The starting design is a 74-residue helical minibinder that lays its second helix against the target, a thioesterase domain-containing protein from Pseudomonadota. All structures and binding outcomes here are computed predictions, and none comes from an assay.

Target: MSDIPSGFTPHARKSPVTDPWQPLYARTDQGVYELGFMLDTCHCNGRGLLHGGVIAALADNAMGLSLGMARLSRGEAKEGRPQAVSGIVTTSLHVDYVDIAQIGQWISIVPRVVTASRRTGLIDALIYADDTLIARANATFKVLISET

Starting design: SRSNMTPEETAALAAEMMKLLKKAKAAKAKVKPGSAKEKEFAEIASMLRQYLLDPAEHYDEYQELKKRYKKAVQ

Modelled complex:
């Protein structure tokens, strides 16, 4: 059974789609939202294998949060008057499943922001079970911004 | 409920969180590497980065995190 890697803290955000898979963890000190968890039966299909849909849902979440972090770093608010982002919505999601994982392994989702513009973002991610690459994802997003 | 925050109130809360994040990072750099205080400041910084993605939803958690910071500095 793997230990939680250094720098991960509880994923404190609530969401109906991710809450059933808690405990989840986040590492945020490198400018992206890395999401991690200890693989357990709640993430698996009936054959005891990590479900591809769980990977897709959690990778989508981590990539979207990473776009949010990139926008915070760039100061996307108007000078002297903050602009509220009303949402970040996935417009496409692709996942390549390249290996399996076993219960007790640490699953990490490691996003990379490829582009982040005012209204769109392209983010990819590598997904690992311990040190083994098990999936690769990419997604595009639309940023919903209130008019000034 | 904190879901009723205006955009101006949310921006002010976010600004307050950013200031505390800078303080936590600076405090982390001043303590002994590997120490319990370093780990605590690192965790405080991590949680602030999470809260900054949706400040209004984390108003109550942020109030508790401020108390954690005060304890960590003395």
């Amino acid at each position: 059974m793997s230990d939680i890697p250094s720098g991960f803290t509880p994923h404190a955000r609530k969401s109906p789609v991710t809450d059933p898979w808690q405990p989840l963890y986040a590492r945020t000190d490198q400018g992206v939202y890395e999401l991690g968890f200890m693989l357990d039966t709640c993430h698996c299909n009936g054959r005891g294998l990590l479900h591809g849909g769980v990977i897709a849902a959690l990778a989508d979440n981590a990539m979207g949060l990473s776009l949010g972090m990139a926008r915070l770093s760039r100061g996307e608010a108007k000078e002297g008057r903050p602009q509220a982002v009303s949402g970040i919505v996935t417009t496409s999601l692709h996942v390549d499943y390249v290996d399996i994982a076993q219960i007790g392994q640490w699953i990490s989702i490691v996003p990379r922001v490829v582009t982040a513009s005012r209204r769109t973002g392209l983010i990819d991610a590598l997904i690992y079970a311990d040190d083994t690459l098990i999936a690769r994802a990419n997604a595009t997003f639309k940023v919903l911004i209130s008019e000034t | 409920s904190r879901s009723n925050m205006t955009p101006e109130e949310t921006a002010a809360l976010a600004a307050e969180m950013m200031k505390l994040l800078k303080k936590a990072k600076a405090a982390k750099a001043k303590v002994k590497p590997g120490s319990a205080k370093e780990k605590e400041f690192a965790e405080i910084a991590s949680m602030l980065r999470q809260y900054l993605l949706d400040p209004a939803e984390h108003y109550d958690e942020y109030q508790e995190l401020k108390k954690r910071y005060k304890k960590a500095v003395q």

The binder's Leu53 sits in a largely hydrophobic patch formed by target Tyr33, Leu65, Gly68, Met69 and Leu72. One turn away, Gln50 hydrogen-bonds to target Tyr33 and the backbone of Pro10 and Ala12, while Arg49 lies across target Thr28, Asp29 and Met69. The binder's Ser46 and Glu43 meet target Thr9, and Ala11, on the first helix, rests against target Pro82. This is our initial working design.

The L53Y variant should, by prediction, bind far less tightly than the working design. Leucine fits between the target's Tyr33 and the helix carrying Gly68, whereas the tyrosine version cannot be placed reliably. A long ring with a polar tip is probably too much for that space.

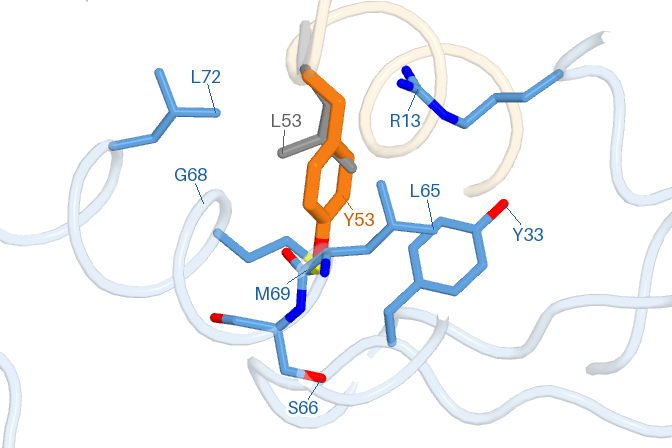
L53Y on the earlier pose, with the old side chain gray, the new one orange and target residues, including Tyr33, Leu65 and Met69, blue. Here and below, any dashes link polar atoms that lie close in one sampled model; the text goes by what most predictions agree on, which may be fewer bonds.

In terms of predicted binding, Q50W makes the binder far inferior to the working design. Glutamine's amide can both donate and accept hydrogen bonds, linking the target's Pro10 loop to Tyr33. A bulky indole cannot reproduce that pattern, which may be why no convincing complex emerges.

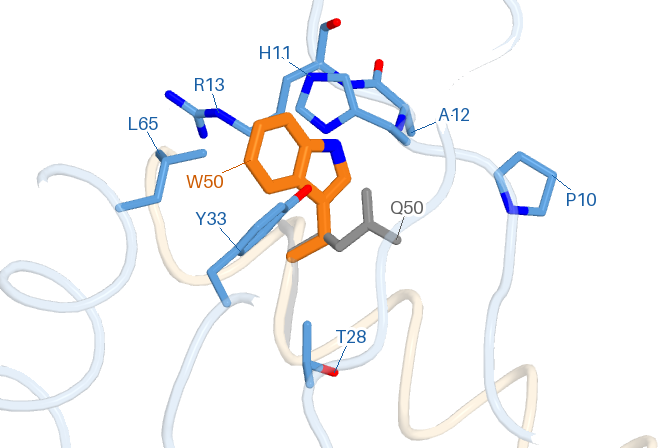
Q50W on the earlier pose, near target Pro10, Ala12 and Tyr33.

So here's the deal with A11M/E43S/Q50V: it is predicted to bind much worse. The original residues touch target Pro82, Thr9 and Tyr33 respectively, and their replacements have no dependable placement. I suspect the lost Gln50 hydrogen bonds, but the three changes cannot be separated.

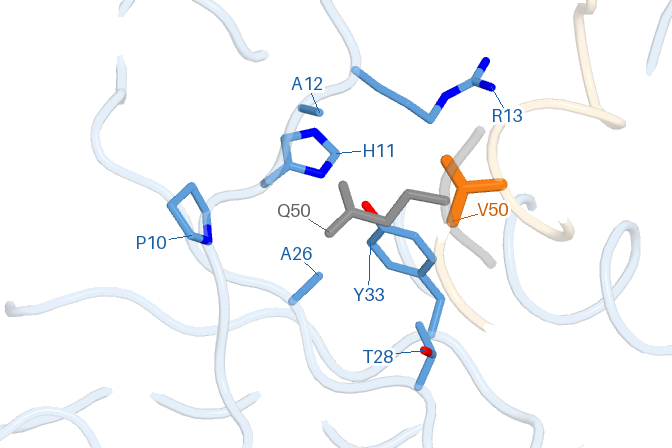
Q50V beside target Pro10, Ala12 and Tyr33.

The R49T variant is expected to show binding about on par with the working design. Threonine only grazes target Thr28 and Met69, the contact with Asp29 goes, and binder Leu53 slips off target Leu72. Arginine's reach seems dispensable in this setting, but with nothing gained, Arg49 stays.

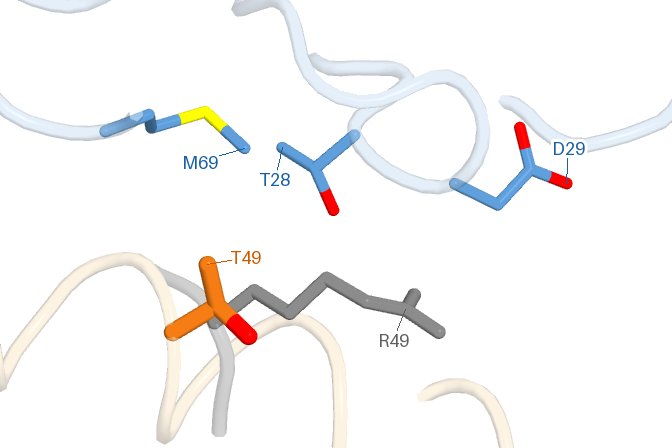
R49T beside target Thr28, Asp29 and Met69.

Set against the working design, K23E/L53V/Y59R is judged far worse in computed binding. Binder Lys23 and Tyr59 have no lasting target contacts, so suspicion for the uncertain docking falls on position 53. Valine is shorter than leucine and less comfortable in a helix, though its effect is not isolated.

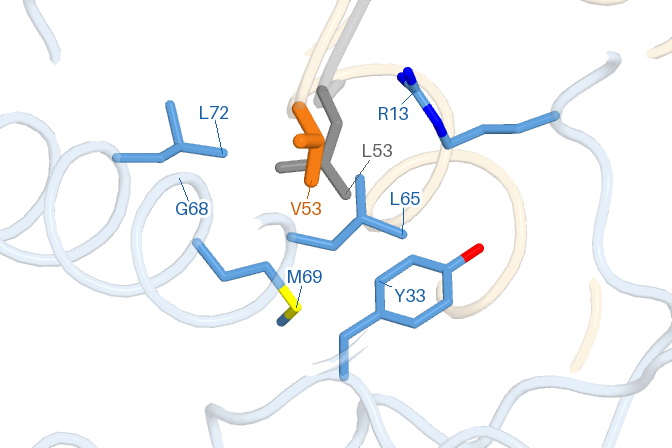
L53V among target Tyr33, Leu65, Met69 and Leu72.

The Q50M variant should bind less tightly than the working design, according to the modelling. Methionine has roughly glutamine's length but cannot replace its hydrogen bonds to the target's loop and Tyr33, and the binder's position becomes unclear. Filling the space is apparently not enough.

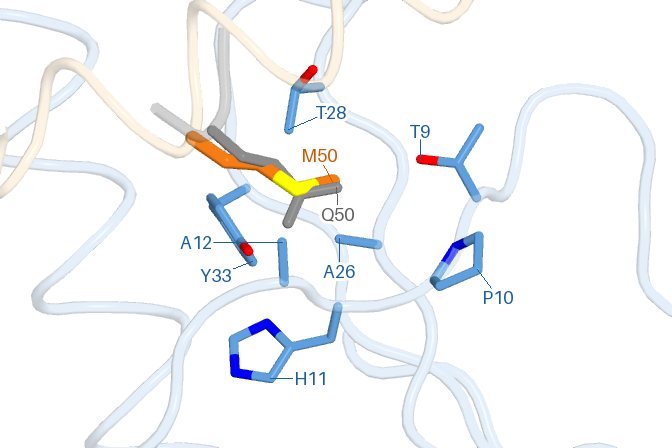
Q50M near target Pro10, Ala12 and Tyr33.

For modelled binding, R49K/Y51F/L53F leaves the binder far behind the working design. Binder Tyr51 only brushes target Ala12, and lysine keeps Arg49's charge, while phenylalanine puts a rigid ring where Leu53 meets the hydrophobic patch. That ring is my guess for the cause, with no trustworthy complex to check it against.

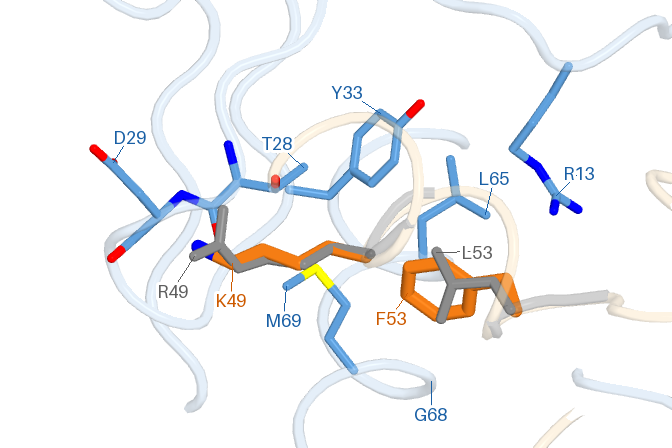
L53F and R49K on the earlier pose, near target Thr28, Tyr33 and Met69.

With S46Y, the prediction is this: it binds much worse. The small serine hydrogen-bonds to target Thr9 at close quarters, and the tyrosine variant finds no settled position. The ring probably has too little room beside that loop.

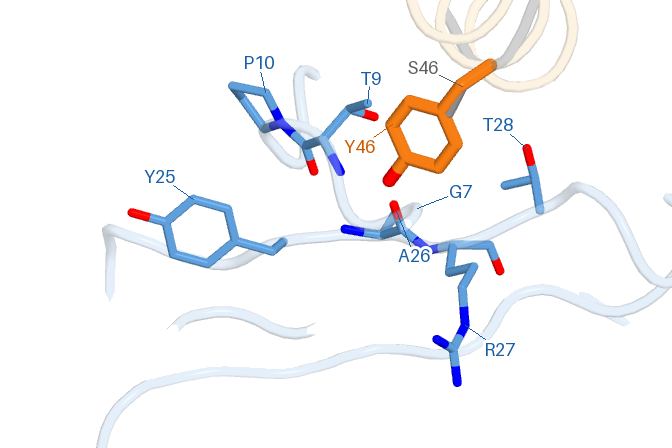
S46Y on the earlier pose, near target Thr9, Ala26 and Thr28.

The L53V/L65N/V73I variant is expected to show far weaker binding than the working design. The binder's own Leu65 and Val73 lie on its third helix without steady target contact, although asparagine at 65 could disturb the fold. Valine again replaces the well-packed Leu53, and again the docking is unresolved, which strengthens the suspicion without proving it.

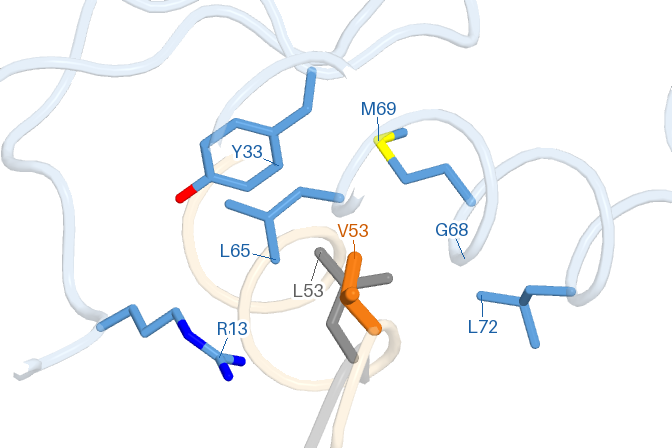
L53V facing target Tyr33, Gly68 and Leu72.

Compared with the working design, R49N is judged worse in predicted binding. Arginine's contacts with target Thr28, Asp29 and Met69 give way to no clear arrangement. Since threonine is tolerated, shortness alone cannot explain it; perhaps a compact polar amide is a poor neighbor for Met69.

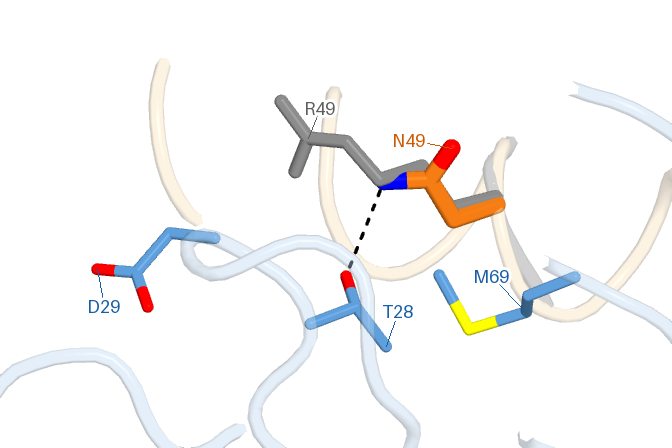
R49N beside target Thr28, Asp29 and Met69.

The A11S/Q50S/L53F variant should, as computed, bind far less tightly than the working design. It shortens the side chain that reaches the target's Pro10 loop, enlarges the one in the hydrophobic patch and adds a hydroxyl near target Pro82. Any of these could contribute to the poorly defined complex.

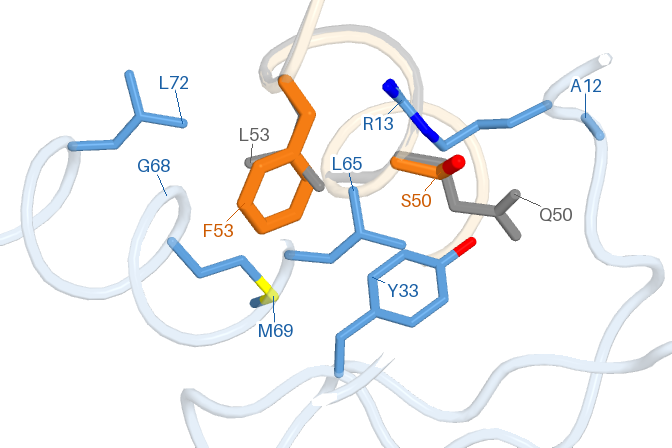
L53F and Q50S on the earlier pose, near target Ala12, Tyr33 and Leu65.

In predicted affinity, L53T makes the binder far inferior to the working design. Threonine offers target Leu65, Met69 and Leu72 a hydroxyl and less hydrocarbon, and no reliable fit is found. Together with the tyrosine result, this suggests that the patch selects for both shape and hydrophobicity.

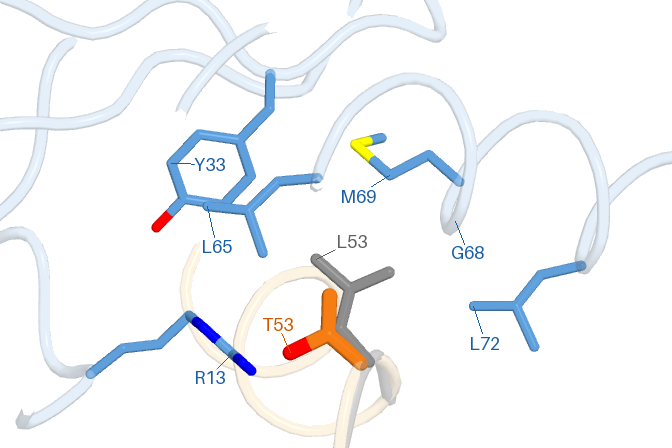
L53T on the earlier pose, among target Tyr33, Leu65, Met69 and Leu72.

Here's the story with R49L: it is predicted to bind better. Leucine keeps the contacts with target Thr28 and Met69 and gives up Asp29. Elsewhere, binder Glu43 now meets target Pro10, and binder Met47 meets target Ala12. A nonpolar, helix-friendly side chain plausibly suits the methionine surface, and this becomes the working design.

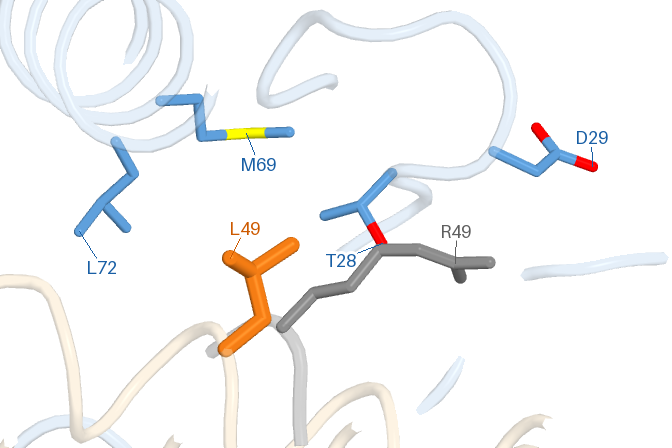
R49L near target Thr28, Asp29, Met69 and Leu72.

The L52P variant is expected to show far weaker binding than the new working design. Binder Leu52 hardly reaches target Leu72, so lost contact does little to explain why the docking becomes uncertain. More likely proline, lacking a backbone NH, distorts the helix that presents Gln50 and Leu53.

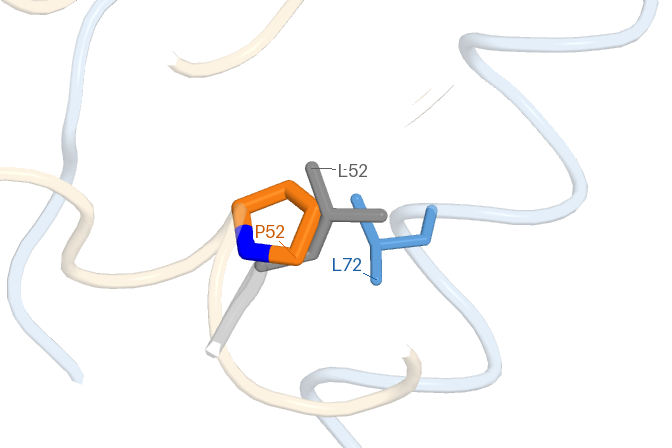
L52P on the earlier pose, beside target Leu72.

Weighed against the working design, S46N comes out worse in computed binding. Serine's hydrogen bond to target Thr9 has no identifiable replacement, because the variant cannot be positioned with confidence. Asparagine can hydrogen-bond too, so the contacts leave this unexplained.

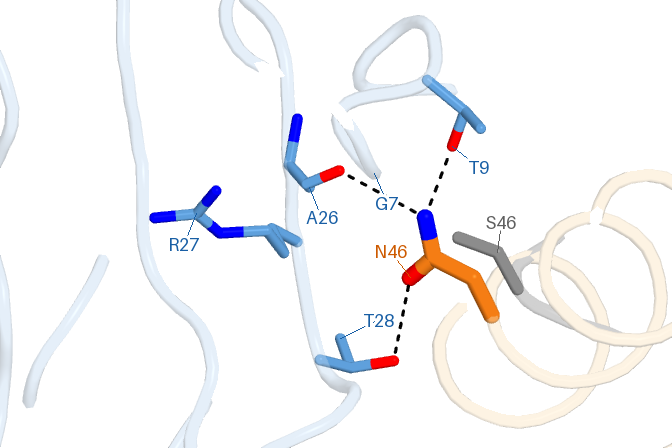
S46N near target Thr9, Ala26 and Thr28.

The S46N/E57Y/H58F variant should, by prediction, bind more tightly than the working design. Asn46 keeps the hydrogen bond to target Thr9 and adds bonds to the Thr28 side chain and the backbone of Ala26 and Thr28. On the binder's third helix, Tyr57 lies against target Arg13 and bonds to the Lys14 backbone, where Glu57 had no steady contact. Phe58 gives up histidine's bond to that backbone but covers target Ala12 as well as Arg13.

The rest of the interface adjusts. Binder Asp54 gains a salt bridge to target Arg13 and Leu52 settles on target Leu72, while binder Glu43, Met47 and Gln50 lose their packing against target Pro10, Ala12 and His11 respectively. Since S46N alone is unfavorable, the aromatic pair seems to make the difference, perhaps by steadying a pose in which asparagine can reach the strand. Neither ring can be credited separately, and all three changes join the working design.

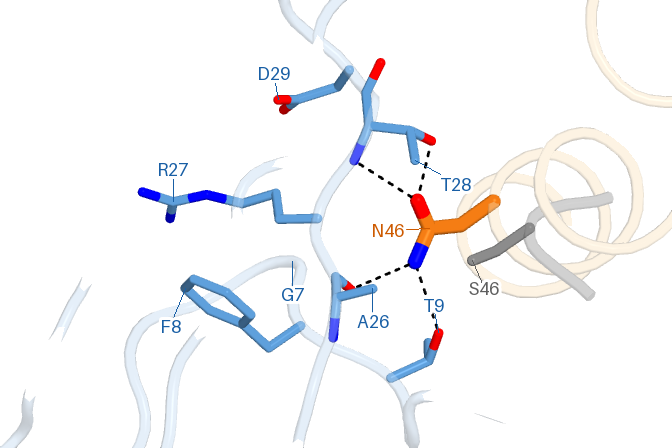
S46N among target Gly7, Thr9, Ala26 and Thr28.

As far as modelled binding goes, K22R/N46E/Y57R makes the binder far inferior to the working design. Binder Lys22 only skims target Glu76, so the other changes look more important. Glutamate cannot donate Asn46's hydrogen bonds, and Arg57 would put a positive charge beside target Arg13. Both explanations are inferences, since no credible complex is found.

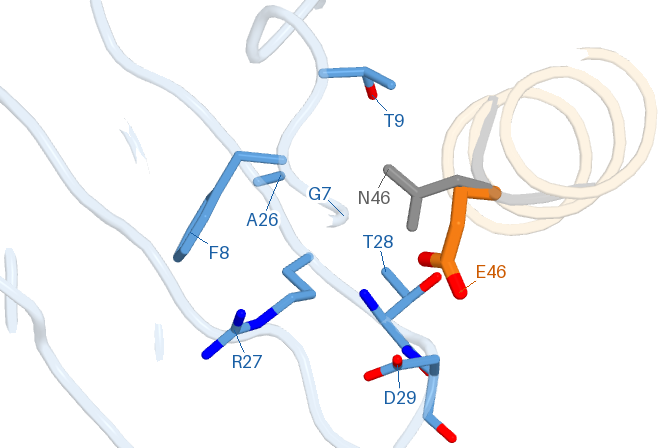
N46E on the earlier pose, near target Thr9, Ala26 and Thr28.

So here's the deal with L49R: it is predicted to bind better. In the working design, Leu49 now touches only target Thr28. Arginine regains Asp29 and Met69 and hydrogen-bonds to both the side chain and backbone of Thr28, though binder Leu52 leaves target Leu72. Those bonds are absent from the starting design, which may explain why the preference reverses. Arg49 is kept.

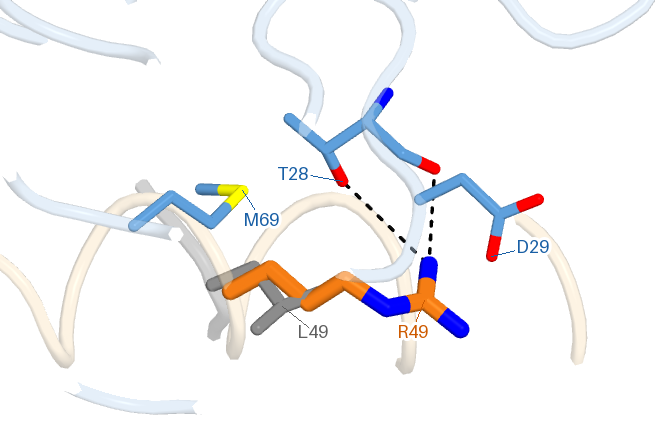
L49R beside target Thr28, Asp29 and Met69.

That design is the best of the run. It differs from the start by S46N/E57Y/H58F, is predicted to bind far better, and has a confidently modelled interface.

Final design: SRSNMTPEETAALAAEMMKLLKKAKAAKAKVKPGSAKEKEFAEIANMLRQYLLDPAYFYDEYQELKKRYKKAVQ

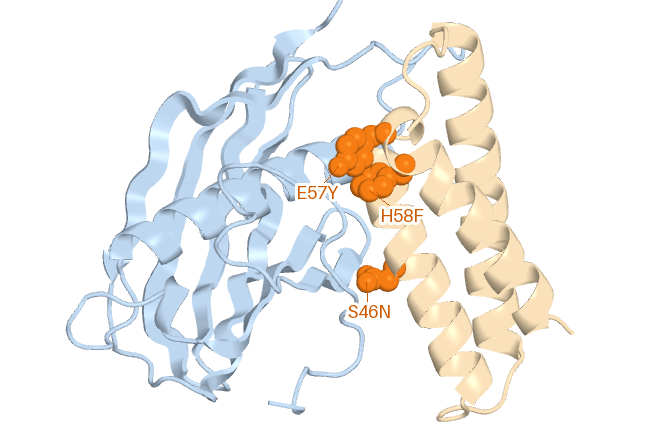
The final complex, with the target pale blue, the binder pale orange and the side chains that differ from the start as orange spheres.

For this target, the predictions favor a helix carrying leucine at 53 for the hydrophobic patch and glutamine at 50 to hydrogen-bond with target Thr9, Pro10, Ala12 and Tyr33. Every design that alters either position fares worse. They also favor tyrosine at 57 and phenylalanine at 58 around target Arg13, with binder Asp54 supplying the opposite charge. In that company, asparagine at 46 bonds to target Gly7, Thr9, Ala26 and Thr28, and arginine at 49 adds its own hold on Thr28. Both preferences depend on context, since serine and leucine do better before the rings arrive.

The predictions argue against aromatic or short, branched residues at 53, losing the amide at 50, a bulky ring at 46, asparagine at 49 and proline within the binding helix. Less certainly, they also disfavor combining an acid at 46 with a positive charge at 57.